The target was pyridoxamine 5'-phosphate oxidase from Halobacteria: MNVVENTLGVKIDEFLSRRLFCFLAQQSDGGPRLSPLWFLWEEGVLWNVARLSGRSYPERVREYPRSAVAVVDFDPDTGRVEHVGMRGDATLEPYNEARAGRLFERYLGTDRSDWPAMFTELDTDNYRLVAFEPETAVARDQSYPAPTTPK

The starting design was a 79-residue minibinder: HSEVFDKVMDEVYKILKSVFDSNGSSNGLDEKILEELYNFVRSKVESAFDAGDDLDYEQAARYAVQIVAALILFLLSDS

Structure prediction before any mutation:
Amino acid sequence: MNVVENTLGVKIDEFLSRRLFCFLAQQSDGGPRLSPLWFLWEEGVLWNVARLSGRSYPERVREYPRSAVAVVDFDPDTGRVEHVGMRGDATLEPYNEARAGRLFERYLGTDRSDWPAMFTELDTDNYRLVAFEPETAVARDQSYPAPTTPK
Amino acid sequence: HSEVFDKVMDEVYKILKSVFDSNGSSNGLDEKILEELYNFVRSKVESAFDAGDDLDYEQAARYAVQIVAALILFLLSDS
């Protein structure tokens, strides 16, 4: 991955370890598409869990693998504005229970006995992983001092 | 639990029910899944109160809605 710019106070790996959402941008026959998704950043790959039924997003990965991903950490109370934009290629991969489990832990917590049953009882034939491999990244800190309460 | 907890969980149910009524049939979301998600949110909010946090309604509601939003995003963001 070629990091074109990084003005964050941390490495991109640390930023992408935060519990945020990603925005996957894809080309399609009908123009650009954008999907906000849960993600896992692991070993230089950004992973999503994709449901096959009732969705066209996974087939777009097959037809149009060139993709972009943005991740944003915005807090208006503190004035935090941090983001990473990435360009690269996505592939559709078989469901992997261990990797999907690590992804789900980010959003559901590490005690899997507490998870909603739907996440432990997935019909795995209906799910895949998307592997996004970034080629370039731009990471920026554009935070501002949060304003004091004016009169 | 407290009156604040009960009010927050009433709002959580209303939000989940509204989303499921609007989107559920086309996404395979049924009453069983609604109950599973409600109980998960309830468990998370209850744990925050048990940790000795002195949550008012706004703080508890904000925490609960963040959990609900993440769940809805997973279930429905693929459209």

On the target, the site combined a hydrophobic surface (F21, L37, W38, V49, F104, L108, F119), a stretch from D114 to M118, and a basic edge around R51 and R55. The binder met it with its second and third helices and nearby loops. All structures and binding outcomes here were computational estimates, and none was measured.

The first mutant carried E36D, A70V and L71V. E36 had hydrogen-bonded to the backbone of target M118, while A70 lay against target F21 and L71 against target F119. With these mutations, predicted binding went down. D36 lost the hydrogen bond and V71 lost F119, suggesting that both were too short, although V70 added packing on target W38 and Y107.

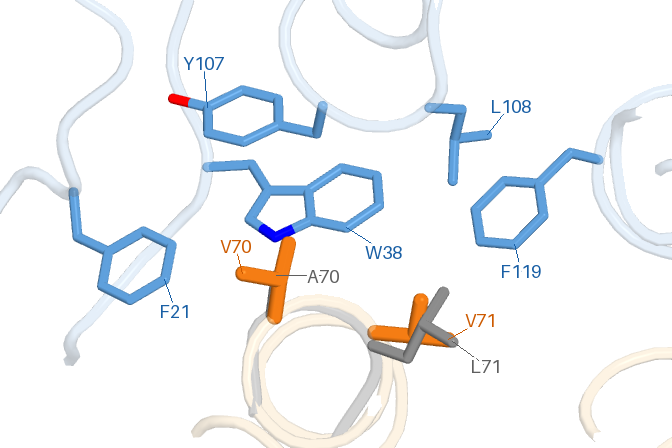
A70V and L71V near target F21, W38 and F119, with old side chains gray, new ones orange and target residues blue. In every panel, a dashed line is a polar contact in that particular model; the text follows the consensus of the predictions, so the two can differ.

F40L, A70G, F74A and L75M came next. F40 had rested on target L108 and P116, A70 on F21, F74 on W38, F104 and F119, and L75 on M118. This mutant was expected to bind far less avidly. It gave no reliable bound structure, plausibly because removing both aromatic rings stripped away much of the hydrophobic contact.

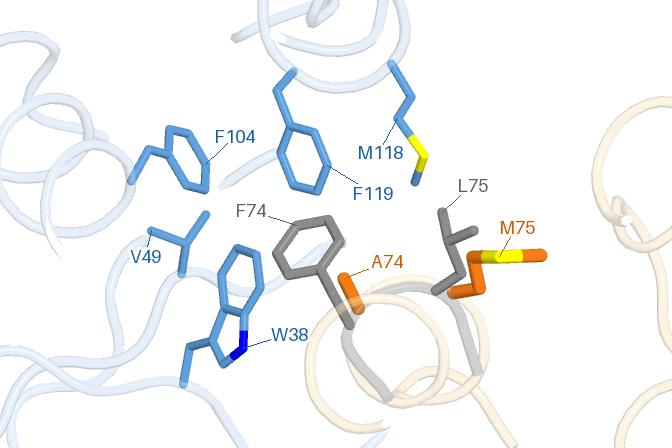
F74A and L75M beside target W38, F104, M118 and F119.

N27Y, E36Q and K44Y replaced residues that had hydrogen-bonded to target R51 and R55, M118, and L108, respectively. Modelled binding dropped. Q36 kept its bond, but Y27 only packed against R55 and Y44 left L108, so lost polar contacts were a likely cost.

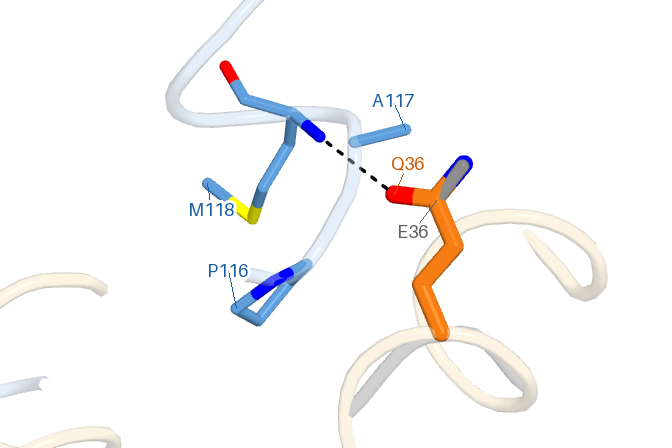
E36Q beside target P116, A117 and M118.

A70D, S77W and D78L altered the contact with target F21, a hydrogen bond to the target P36 backbone, and packing on target R55 and Y57. The computed verdict was strongly detrimental. D70 formed a salt bridge with target R19, but W77 and L78 merely grazed the surface, suggesting a poor fit for bulky hydrophobic groups there.

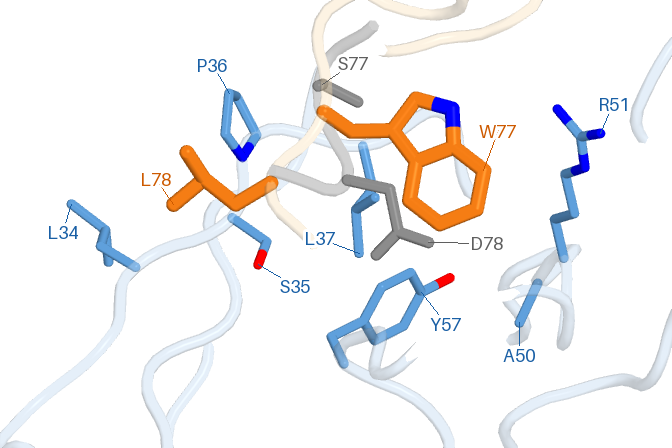
S77W and D78L near target P36, L37 and Y57.

L71I, F74M and L75N changed the residues facing target F119, W38 and M118, respectively. Grafting them onto the current lead, still the starting design, greatly loosened its predicted grip. No dependable pose emerged. Losing a ring and making a neighboring leucine polar may have undermined the hydrophobic core of the interface.

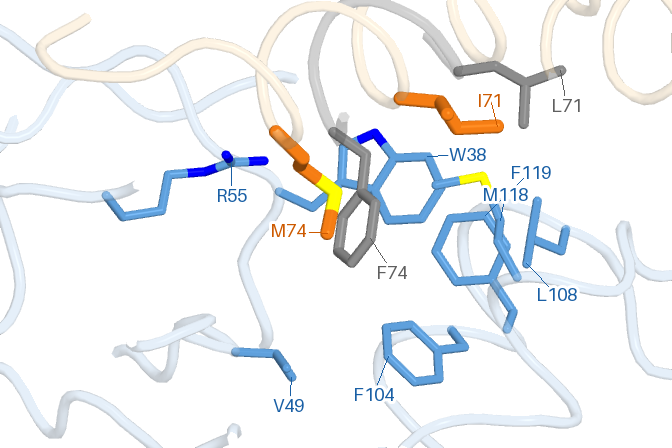
L71I and F74M near target W38, F104 and F119.

Another mutant combined E36Q, F40Y and A70S, at positions that had touched target M118, L108 and F21, respectively. Predicted binding went up, and this became the current lead. The Y40 hydroxyl bonded to the target L108 backbone as binder K44 let go of it, and S70 added a hydrogen bond to target W38. Both kept their packing, which probably made the hydroxyls useful, though no mutation was tested alone.

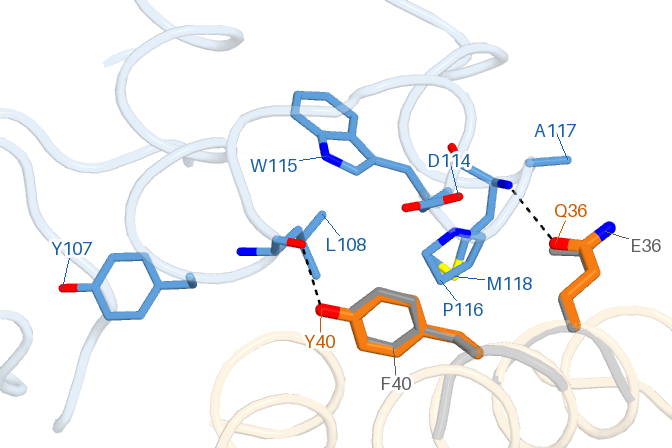
F40Y and E36Q beside target L108, P116 and M118.

Of S26D, S43K, A69I and L73V, only the last replaced a steady contact, with target F21, P36 and L37. The binder was now expected to bind more avidly, and all four were carried forward. K43 formed a salt bridge with target D114, and V73 traded target P36 for W38, while D26 and I69 only brushed the target. Either charge pairing or repacking could have helped.

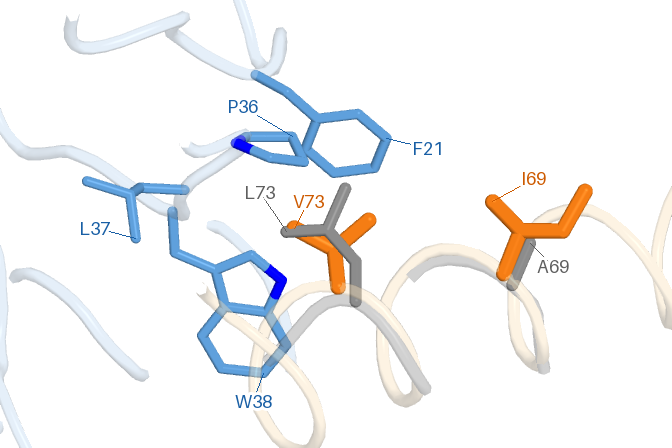
L73V and A69I near target F21, P36, L37 and W38.

D26Q, S70I, L71M and S77R followed. D26 had lain near target R51, S70 and L71 had contacted target W38, and the S77 backbone had bonded to target R55. Modelled binding fell sharply. I70 and M71 touched more of the target, but the serine hydroxyl's bond vanished, as did the bond to R55. Extra bulk apparently could not replace well-placed polar contacts.

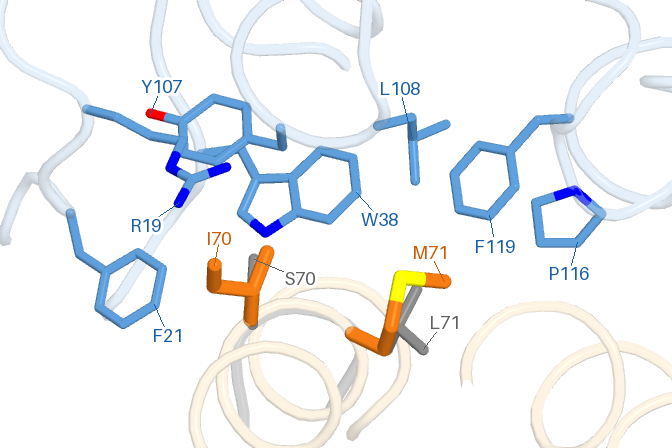
S70I and L71M near target F21, W38, L108 and F119.

N27G, L37E, F74V and D78Y struck widely. N27 had bonded to target R51 and R55, L37 had packed on target P116, F74 had filled the hydrophobic patch, and D78 had paired with target R33 and R60. The prediction was severely unfavorable. With no trustworthy complex to inspect, the loss of both packing and charge pairing was only a plausible explanation.

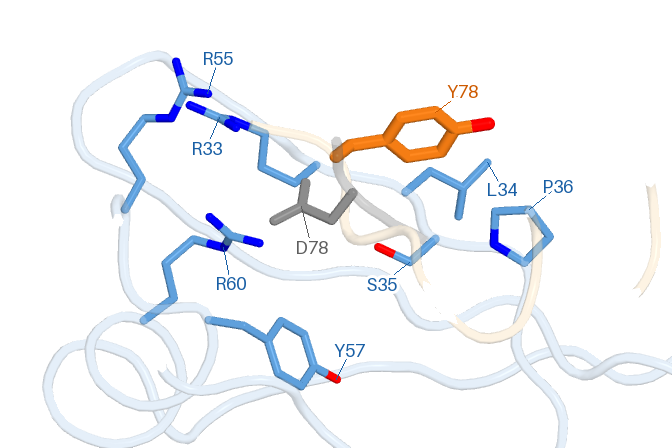
D78Y near target R33, R55, Y57 and R60.

L29F, D53P and L76K changed residues with no steady contact, apart from L76 grazing target R55. They left the predicted grip about unchanged and were not kept. The new side chains hardly engaged the target. Binder D26 took over target R51 and R55 from N27, perhaps an even exchange.

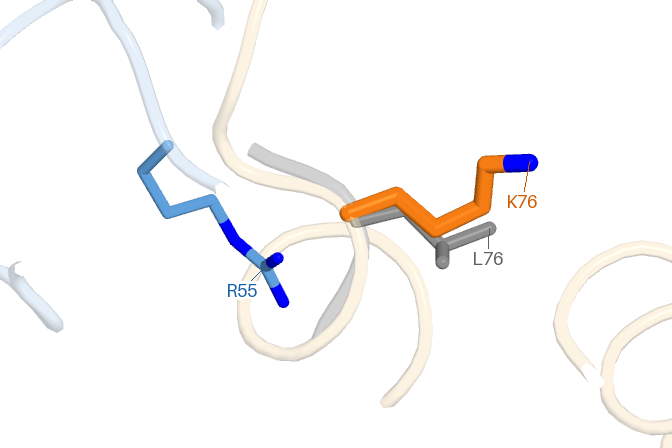
L76K beside target R55.

In the mutant with I69M, F74I and S77L, the old residues had skimmed target F21, packed around target W38, and bonded to target R55, respectively. Predicted binding went far down. The model could not place the binder with confidence; a branched isoleucine may have been a poor substitute for the flat ring.

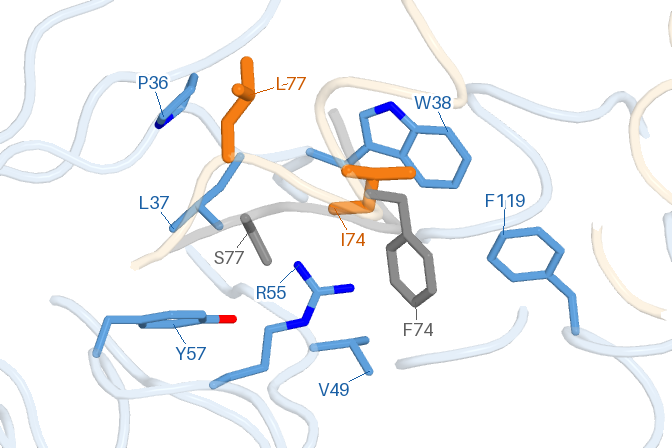
F74I and S77L near target W38, V49, R55 and F119.

L71I, F74M and L75I revisited the residues on target W38, F119 and M118. This binder was expected to bind much less avidly. M74 and I75 kept their partners, but I71 lost target F119 and barely reached W38, from which binder V73 also withdrew. Looser packing around that tryptophan was a possible cause.

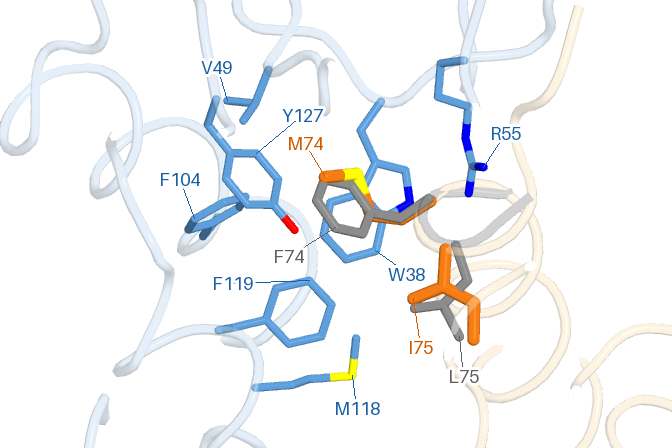
F74M and L75I near target W38, M118 and F119.

I33F, Y40R, R62F and S70H replaced contacts with target M118, L108, D77 and W38, respectively. Computed binding dropped steeply. No convincing pose remained, though the loss of both hydroxyls and of the salt bridge to target D77 could have contributed.

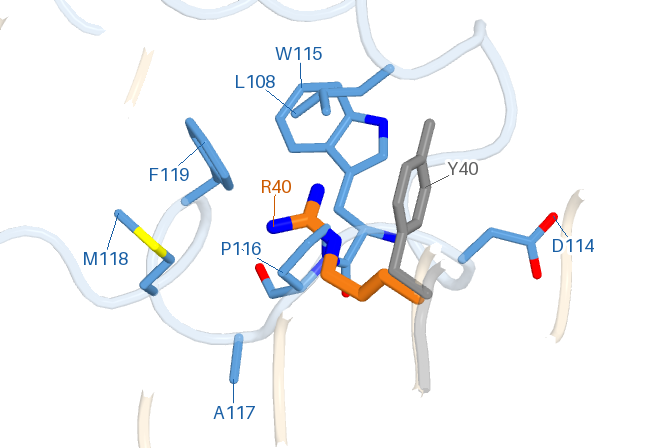
Y40R, laid onto the current lead's pose, near target L108, D114 and P116.

G24A, Q66K and S77G involved a single contacting residue, S77, whose backbone had bonded to target R55. The computed verdict was beneficial, and this mutant became the current lead. A24 and K66 made no steady contact, and G77 lightly touched target S35, P36 and L37. Binder D26 displaced N27 to form salt bridges with target R51 and R55, and F74 gained target M118, while L71 lost target F119. Glycine may have let the tail settle better, but the contacts did not single out a cause.

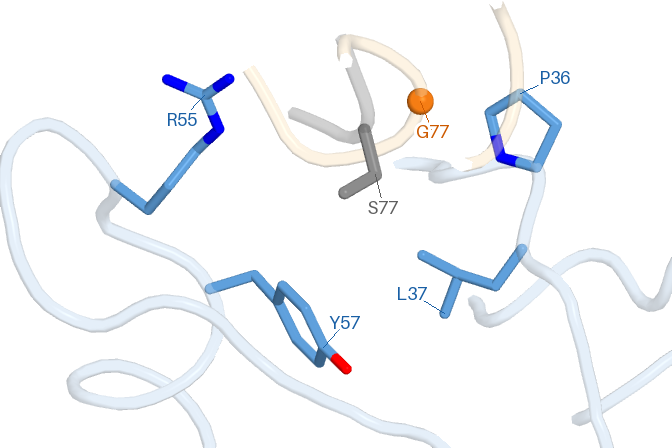
S77G near target P36, L37 and R55.

N27P, A48K and Y63F changed three residues that had no steady target contact in the current lead. Grafting them on left the predicted grip much the same, and they were set aside. The replacements also stayed clear of the target, suggesting that N27 was dispensable once D26 held the arginines.

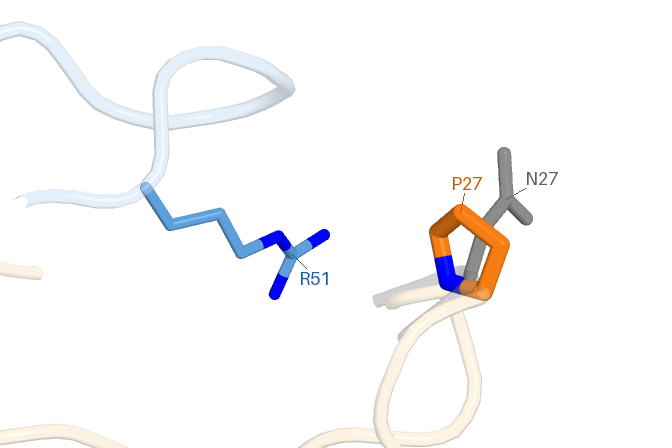
N27P near target R51.

F74R, L75R and L76M replaced the ring in the hydrophobic patch, the leucine on target M118 and a leucine skimming target R55. Predicted binding plummeted. R74 lost packing on target F104 and M118, R75 brought positive charge close to target R51 and R55, and the salt bridges from binder D26 disappeared. Repulsion probably compounded the poorer packing.

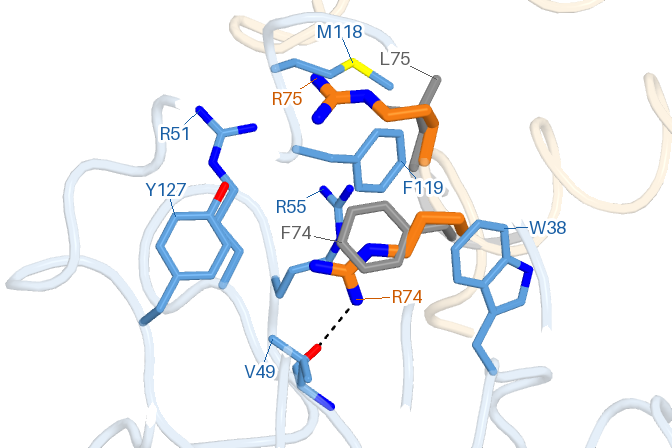
F74R and L75R near target W38, R51, R55 and F119.

Among K7R, L29F, E31D and V73T, only V73 had a steady contact, lying on target F21, P36, L37 and W38. The mutant was expected to bind less avidly. T73 kept those partners, but binder D78 lost its salt bridge to target R55. That loss, or a hydroxyl in nonpolar surroundings, might have been responsible.

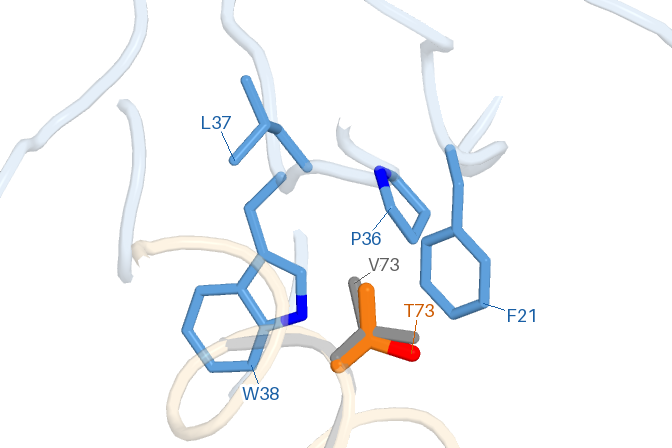
V73T against target F21, P36, L37 and W38.

I33Y, F74M and D78A altered packing on target M118, the central ring, and the salt bridge to target R55. Modelled binding declined. Y33 stayed on M118, but M74 no longer reached it, and A78 held R55 only through a backbone hydrogen bond. These losses apparently outweighed gains elsewhere, including a restored salt bridge from binder K43 to target D114.

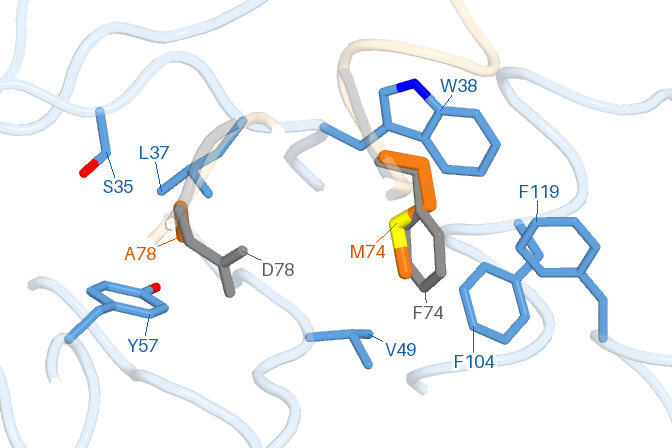
F74M and D78A near target W38, Y57, F104 and F119.

The best design was therefore the lead produced by G24A, Q66K and S77G, which also retained E36Q, F40Y, A70S, S26D, S43K, A69I and L73V. It had a confidently modelled interface and was predicted to bind far better than the start.

Its sequence was: HSEVFDKVMDEVYKILKSVFDSNASDNGLDEKILEQLYNYVRKKVESAFDAGDDLDYEQAARYAVKIVISLIVFLLGDS

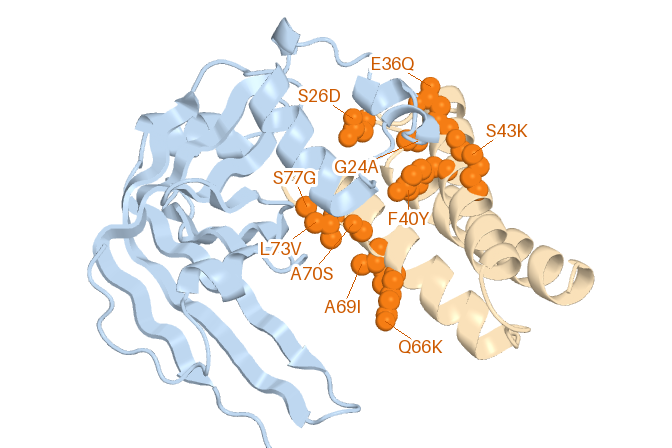
The final complex, with the target pale blue, the binder pale orange and side chains differing from the start as orange spheres.

Overall, the predictions favored a hydrophobic center on the binder's third helix: phenylalanine at 74 against target W38, V49, F104, M118 and F119, supported by leucines at 71 and 75 and valine at 73. Every mutant that replaced F74 or L71 fared worse, though always alongside other mutations. At 70 they favored a small serine that could hydrogen-bond to target W38.

On the second helix, they favored tyrosine at 40 bonding to the target L108 backbone, a side chain at 36 long enough to bond to the target M118 backbone, and hydrophobic I33 and L37 covering target M118 and P116. Aspartates at binder 26 and 78 suited the basic edge at target R51 and R55. The predictions argued against bulky residues at binder 70 and 77, polar replacements in the hydrophobic center, and positive charge at 75 beside the target's arginines.